A minibinder against a Bacteroidota tautomerase family protein

The starting design was a 63-residue minibinder, made of two helices, a loop and a terminal strand, set against a tautomerase family protein from Bacteroidota.

Target sequence: MVEELTTIALKIEGLPDTDFVRSTAWTYIHEYEAENVFKGGRPQNANGITVEISVFKGGLDFDRKGKLIESFTHVIQKNTQNRMPIYILIKEFETEDWGVLGKRITLDELFNPTHTKPI

Starting design: QEEEETEESRRRRREIIEKYAEIAEEAGEEVFEEVLAAALRELRKKGLSLGALKRFIEIHIVR

A model of the two together, with the target as the first chain:
């Protein structure tokens, strides 16, 4: 399942399927006991899968987001025996809002005074 | 049209990403985040879409 989801995400974004690009796709599986999941504030044995996809803004347009939702849903349905709701949420981040190793993953050129202030 | 990436823009983005994929292969995994940051900086400098690199997929399952 996870391998197939990774491949589909790369394909939809038009990315080369290389070890470098694949390594940029991290997948976390969060499993919850039914007694720790609440619906309407009450414990429920509700079956469901929620997928959150966090990406940089600008790589997916309206049509590609639709394809991503459809393809992820199909792959997950193939790999589950129960008919359950599948939620796909796409979250977009500006690069300024992305931190790595304690630093913002930003474009230095935007803040390089030597390029914007010639002598 | 400002919402759509052109086919030429997608091709140029792919070429740049392939370049950094080669750099990452030669440089090894210890500098992966630095190579990724360099790739993102070049894409931005050239006015290309940044959404090509890095994603988190979080799958929440009730058992």
């Amino acid at each position: 399942m996870v391998e197939e989801l990774t491949t589909i995400a790369l394909k939809i974004e038009g990315l080369p399927d290389t070890d470098f690009v694949r390594s940029t796709a991290w997948t976390y599986i969060h499993e919850y006991e039914a007694e720790n999941v609440f619906k309407g504030g009450r414990p429920q044995n509700a079956n469901g899968i929620t997928v959150e996809i966090s990406v940089f803004k600008g790589g997916l347009d309206f049509d590609r987001k639709g394809k991503l939702i459809e393809s992820f849903t199909h792959v997950i349905q193939k790999n589950t025996q129960n008919r359950m709701p599948i939620y796909i949420l796409i979250k977009e981040f500006e690069t300024e809002d992305w931190g790595v190793l304690g630093k913002r993953i930003t474009l230095d050129e935007l803040f390089n005074p030597t390029h914007t202030k010639p002598i | 049209q400002e919402e759509e990436e052109t086919e030429e823009s997608r091709r140029r983005r792919r070429e740049i990403i392939e370049k950094y994929a080669e750099i990452a292969e030669e440089a090894g995994e210890e500098v992966f985040e630095e190579v990724l940051a360099a790739a993102l900086r070049e894409l931005r400098k050239k006015g290309l879409s940044l959404g090509a690199l890095k994603r988190f997929i979080e799958i929440h399952i009730v058992r």

The binder's strand, Arg55 to Arg63, lay between two target strands, forming backbone hydrogen bonds with the target's Trp26, Tyr28, His30 and Tyr32 on one side and its Thr50, Glu52 and Ser54 on the other. The first helix ran past target Glu13 to Pro16, both helices gathered around target Phe20, and the loop reached target Gly58 and Gly59.

All structures and outcomes here were computed, not measured. Each variant was built on the incumbent, the best design so far, and its changes were kept only if it ranked higher.

The first variant changed Gly51 to Ile and Arg55 to Tyr, and ranked about level with the start. Arg55 had formed a salt bridge with target Glu13. Tyrosine hydrogen-bonded to that glutamate and added packing against target Ala9, Ile53 and Val55, while Ile51 met target Leu15. Contacts lost along the binder's loop may have offset these gains.

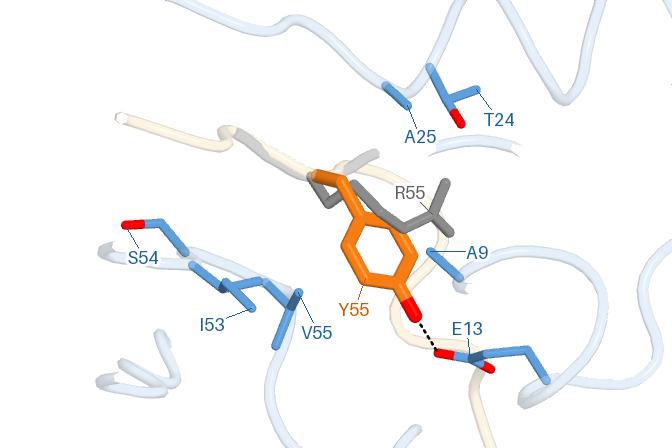
Arg55 to Tyr, with the old side chain gray, the new one orange, and target residues including Ala9, Glu13 and Val55 blue. Only one of the repeated predictions is pictured each time, with dashes for its possible hydrogen bonds; some don't hold up in repeat predictions, and the text doesn't count them.

Changing Arg41 to Pro and Lys54 to Phe lowered predicted affinity. No reliable pose emerged, so the new contacts were unknown. Proline may have disrupted the second helix, but the loop also gave up a lysine that had rested on target Thr24, Trp26 and Trp98.

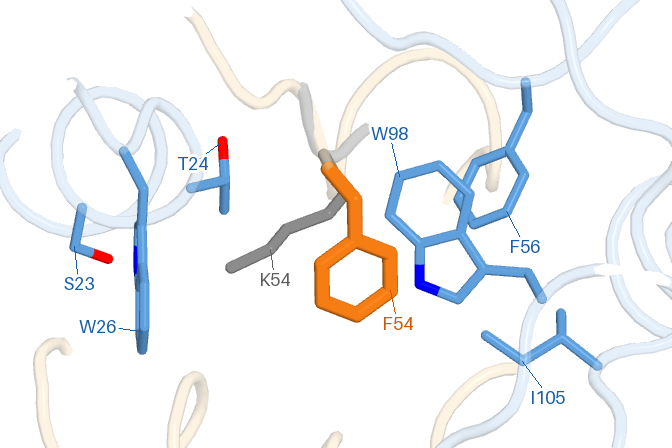
Lys54 to Phe beside target Thr24, Trp26 and Trp98.

With Arg41 to Lys and Arg55 to Met, the design was far superior by the score and became the incumbent. Arg41 had only grazed target Asp108, whereas lysine lay against target Leu107. Met55 surrendered the salt bridge with target Glu13, kept the strand's backbone bonds, and touched target Ala9 as well as Ala25. A flexible nonpolar chain plausibly suited those alanines, though neither change was tested alone.

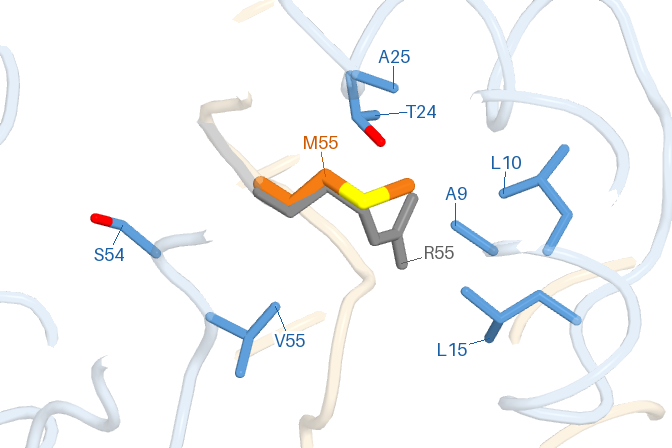
Arg55 to Met among target Ala9, Leu15 and Ala25.

Lys54 to Ala with His60 to Ile ranked lower than this new incumbent. In the strand, isoleucine preserved the histidine's packing but could not supply its hydrogen bonds to target Tyr32 and Glu52. Ala54 kept a backbone bond to target Thr24 but no longer packed against it. Either loss could have mattered.

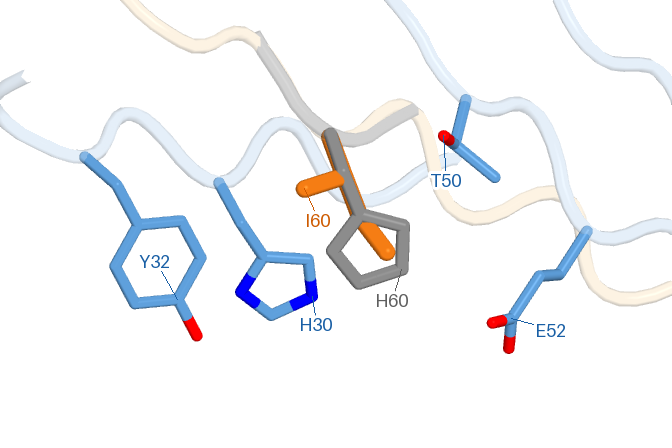
His60 to Ile with target His30, Tyr32, Thr50 and Glu52.

A variant carrying Glu18 to Ala and Lys54 to Phe was expected to be a much weaker binder. Position 18, in the first helix, still touched target Pro16. Phe54 stayed on target Trp98 and traded packing on target Thr24 for target Phe56 and Ile105. These contacts hardly explained so large a drop, although both variants with Phe54 fared poorly.

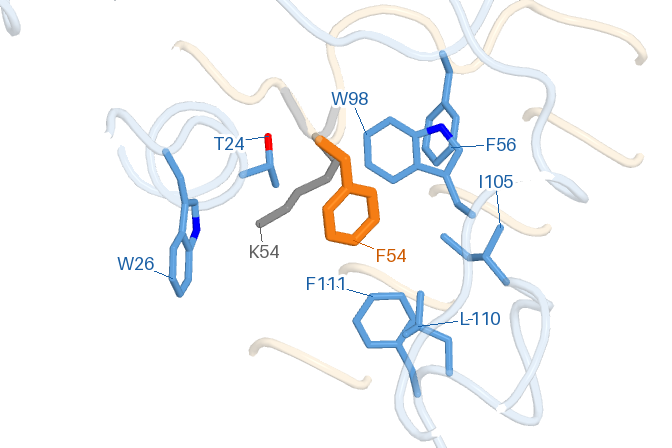
Lys54 to Phe near target Thr24, Phe56, Trp98 and Ile105.

Predicted affinity was far lower after Glu33 to Arg and Ala52 to Leu. On the second helix, Arg33 found new partners in target Val100, Leu101 and Lys103, and the loop's Leu52 extended to target Ala9 and Leu60. Yet the binder's Arg10 lost its hydrogen bonds to the backbone of target Ile12, Glu13 and Gly59. Added bulk may have displaced that polar anchor.

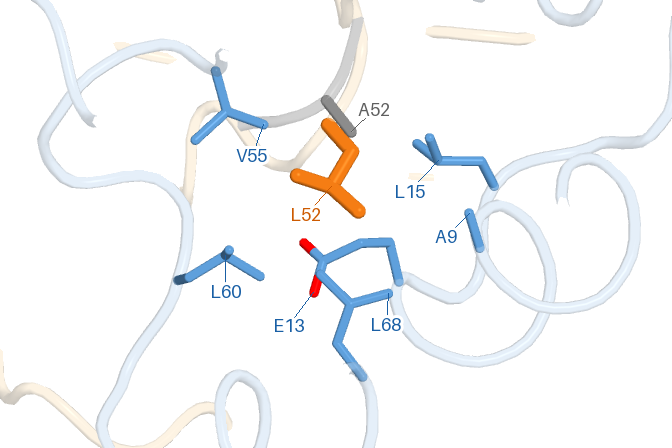
Ala52 to Leu amid target Ala9, Glu13, Val55 and Leu60.

The pairing of Phe32 to Gln and Ile57 to Arg was far inferior by the score. From the second helix, Phe32 had covered target Phe20, Ser23 and Thr24, a patch that glutamine scarcely reached. Arg57 retained the strand pairing and hydrogen-bonded to target Thr6 and Thr27, but placed a charge beside target Phe72, where shedding water was probably costly.

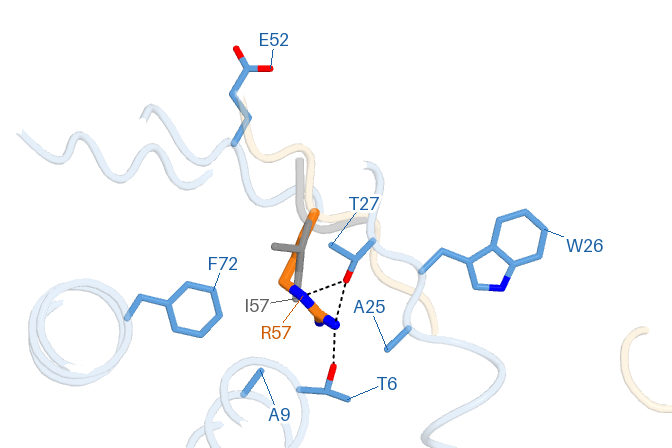
Ile57 to Arg with target Thr6, Thr27 and Phe72.

Ile57 to Val and Ile59 to Met left predicted affinity essentially unchanged. The shorter valine lost target Phe72, while the longer methionine added target Met1, Leu5 and Ile76. Both kept their backbone bonds, suggesting that the strand tolerated some redistribution of nonpolar bulk.

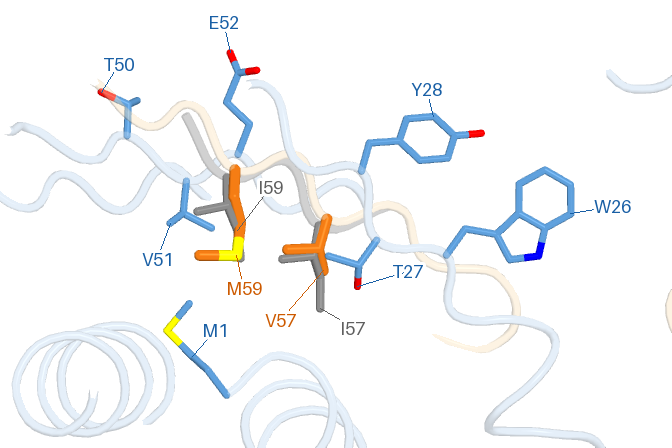
Ile57 to Val and Ile59 to Met alongside target Met1, Thr27 and Val51.

Changing Arg14 to Tyr and Arg63 to Tyr gave a variant comparable to the incumbent. In the first helix, Tyr14 replaced hydrogen bonds to the backbone of target Gly14 and Leu15 with packing. At the strand's end, Tyr63 stayed against target Glu31 but lost the salt bridge there and the backbone bond to target Tyr32. New packing may have balanced the missing polar bonds.

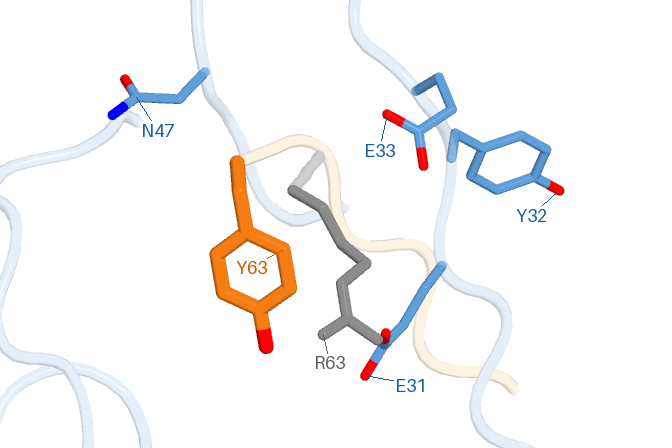
Arg63 to Tyr next to target Glu31, Tyr32 and Asn47.

Phe32 to Asp with Glu34 to Gln ranked far lower. Position 34 had no lasting contact before or after, whereas Asp32 abandoned the patch around target Phe20. The binder shifted, and its Arg10 lost its bonds to the target backbone. A small charged group was probably a poor substitute for a ring on this surface.

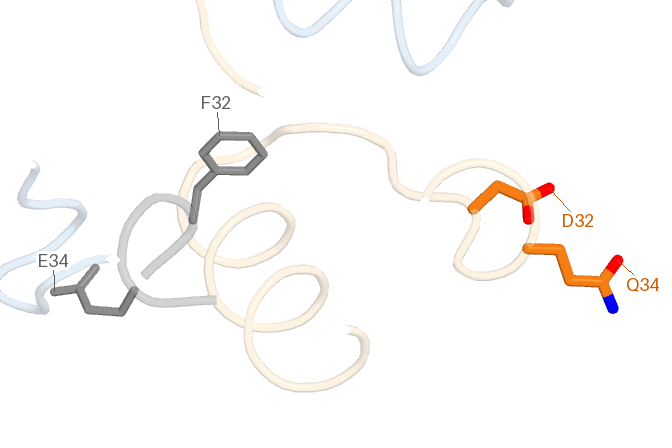
Phe32 to Asp and Glu34 to Gln, with the old binder laid onto the new pose and no target residue near enough to draw.

Much weaker binding was predicted for Arg10 to Ala with Leu53 to His. The variant could not be placed on the target with confidence. Arg10 had tied the first helix to the target backbone, and the loop's Leu53 had touched target Val21. Removing the hydrogen-bond donor, making the loop more polar, or both might have been responsible.

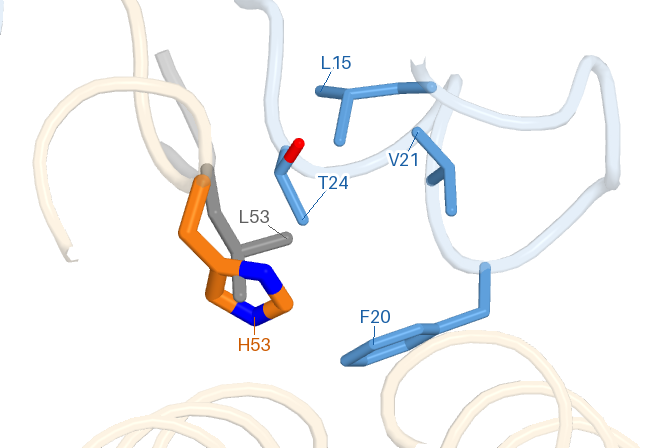
Leu53 to His near target Leu15, Phe20, Val21 and Thr24.

Arg13 to Leu with Ala38 to Ile was greatly inferior by the score. Again the pose was uncertain. Leucine could reproduce neither the salt bridge nor the hydrogen bond from the first helix's Arg13 to target Glu13. Ala38 had only brushed target Phe111, and a beta-branched replacement may have suited the second helix less well.

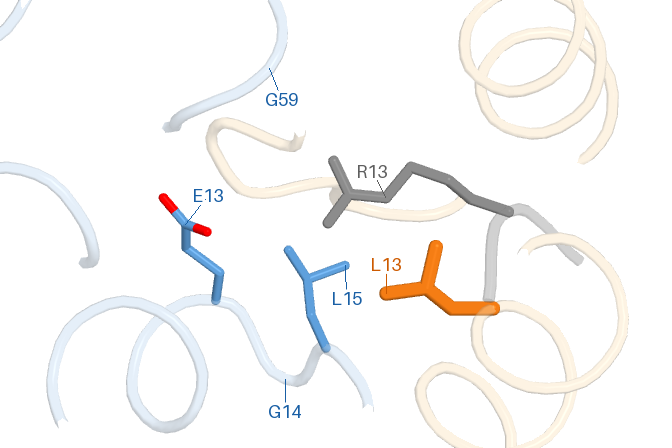
Arg13 to Leu beside target Glu13, Gly14 and Gly59.

After Tyr20 to Trp and Glu26 to Asn, both in the first helix, predicted affinity fell sharply. Tyr20 had leaned on target Phe20, but tryptophan found no stable partner, and position 26 had none in either form. The binder's Arg10 also lost its bond to target Gly59. A poorly fitting ring or asparagine's low helix propensity could have contributed.

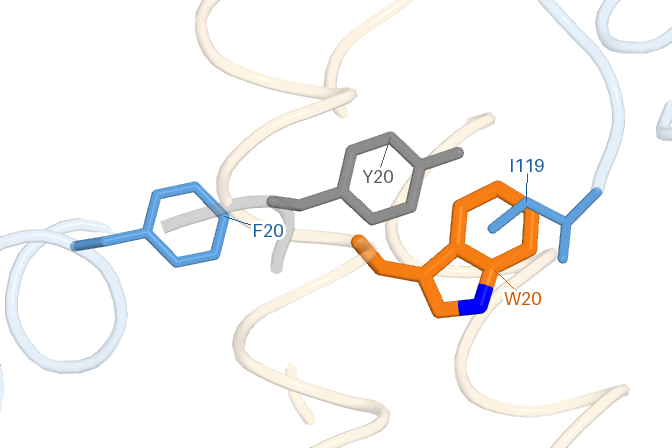
Tyr20 to Trp with target Phe20 and Ile119.

The variant with Ala24 to Val and Ala38 to Tyr was expected to be a weaker binder. Val24 remained on target Phe20, and Tyr38 made fuller contact with target Phe111, while the binder's Arg44 lost packing against target Thr95. The contacts offered no clear reason why these larger helix residues fared worse.

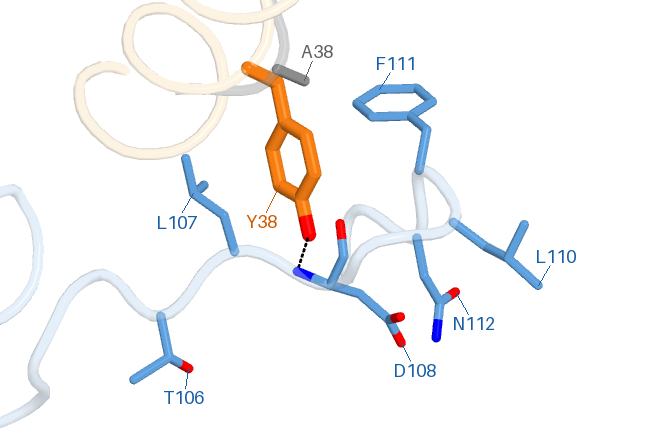
Ala38 to Tyr near target Leu107, Leu110 and Phe111, with the old binder laid onto the new pose.

Phe32 to Tyr with Glu58 to Thr ranked higher and became the incumbent. The binder's Tyr32 kept a ring on target Phe20 and Ser23, touching target Asp19 in place of Thr24. Thr58 gave up contacts with target Tyr28 and His30, but kept the backbone bond to target Glu52 while removing a negative charge beside it. Relief of that repulsion was a plausible benefit, though inseparable from the tyrosine's effect.

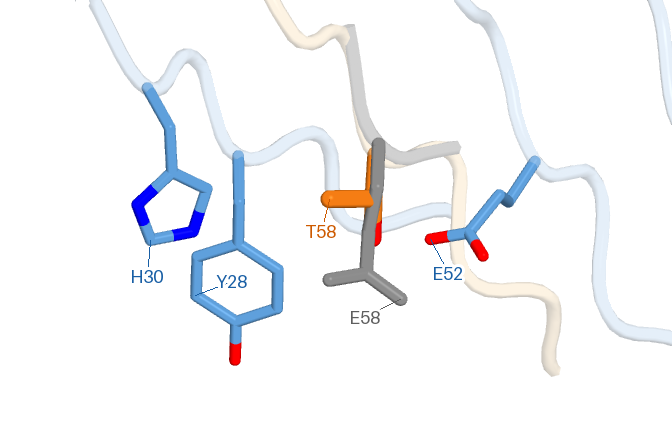
Glu58 to Thr with target Tyr28, His30 and Glu52.

Against this incumbent, Ala21 to Ile with Ala52 to Val was inferior by the score. In the first helix, Ile21 gained target Pro16 and Val21 but left target Phe20, and Val52 lost target Val55. The binder's Arg10, Arg13 and Arg14 all lost hydrogen bonding to the target backbone. As with Leu52, extra bulk may have unsettled the neighbouring helix.

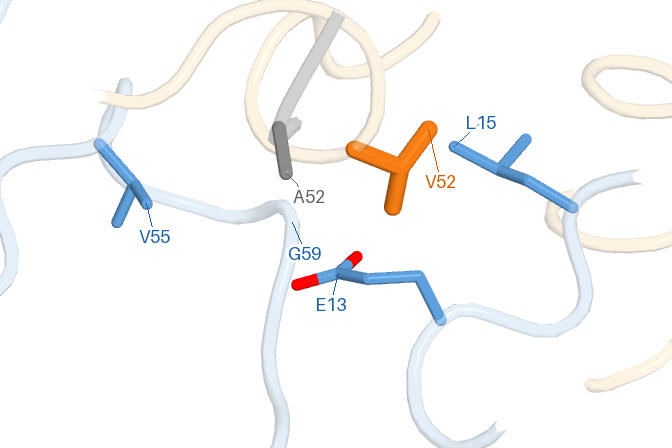
Ala52 to Val among target Glu13, Leu15, Val55 and Gly59.

Lys45 to Arg and Ser49 to His made little difference to the ranking and were not kept. Lys45, in the second helix, had lacked a regular partner, and arginine only skimmed target Leu107. His49 stayed against target Gly58 without serine's hydrogen bonds to the backbone of target Gly58 and Gly59, suggesting that those bonds were dispensable.

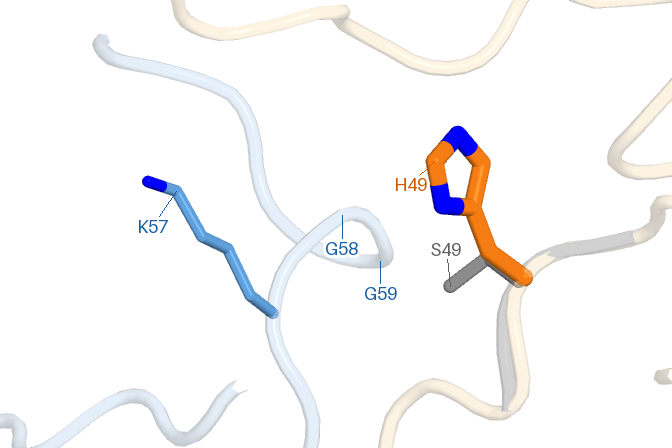
Ser49 to His beside target Lys57, Gly58 and Gly59.

The best design overall carried Arg41 to Lys, Arg55 to Met, Phe32 to Tyr and Glu58 to Thr. It ranked far higher than the start, and its interface was predicted with confidence.

Final design: QEEEETEESRRRRREIIEKYAEIAEEAGEEVYEEVLAAALKELRKKGLSLGALKMFITIHIVR

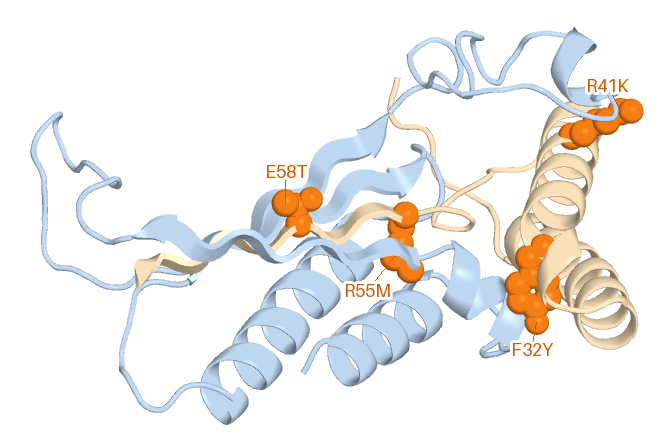
The whole final complex, with the target pale blue, the binder pale orange and the side chains that differ from the start as orange spheres.

Because the changes came in pairs, preferences at single positions remained inferences. The predictions favored a binder strand paired with the target along both edges, with methionine at 55 facing target Ala9 and Ala25, nonpolar side chains at 57 and 59, a small neutral residue at 58 beside target Glu52, and a hydrogen-bonding histidine at 60. The binder's Phe56, never varied, lay against target Trp26, Tyr28 and Trp98. Outside the strand, they favored an aromatic ring at 32 against target Phe20, arginines at 10 and 13 bonding to the backbone around target Glu13, and lysines at 41 and 54.

The predictions disfavored variants with a charge at binder position 57, glutamine or aspartate at 32, tryptophan at 20, histidine at 53, phenylalanine or alanine at 54, or proline in the second helix. They also disfavored every variant that enlarged the alanine at 21, 24, 38 or 52, even when the larger side chain found new contacts.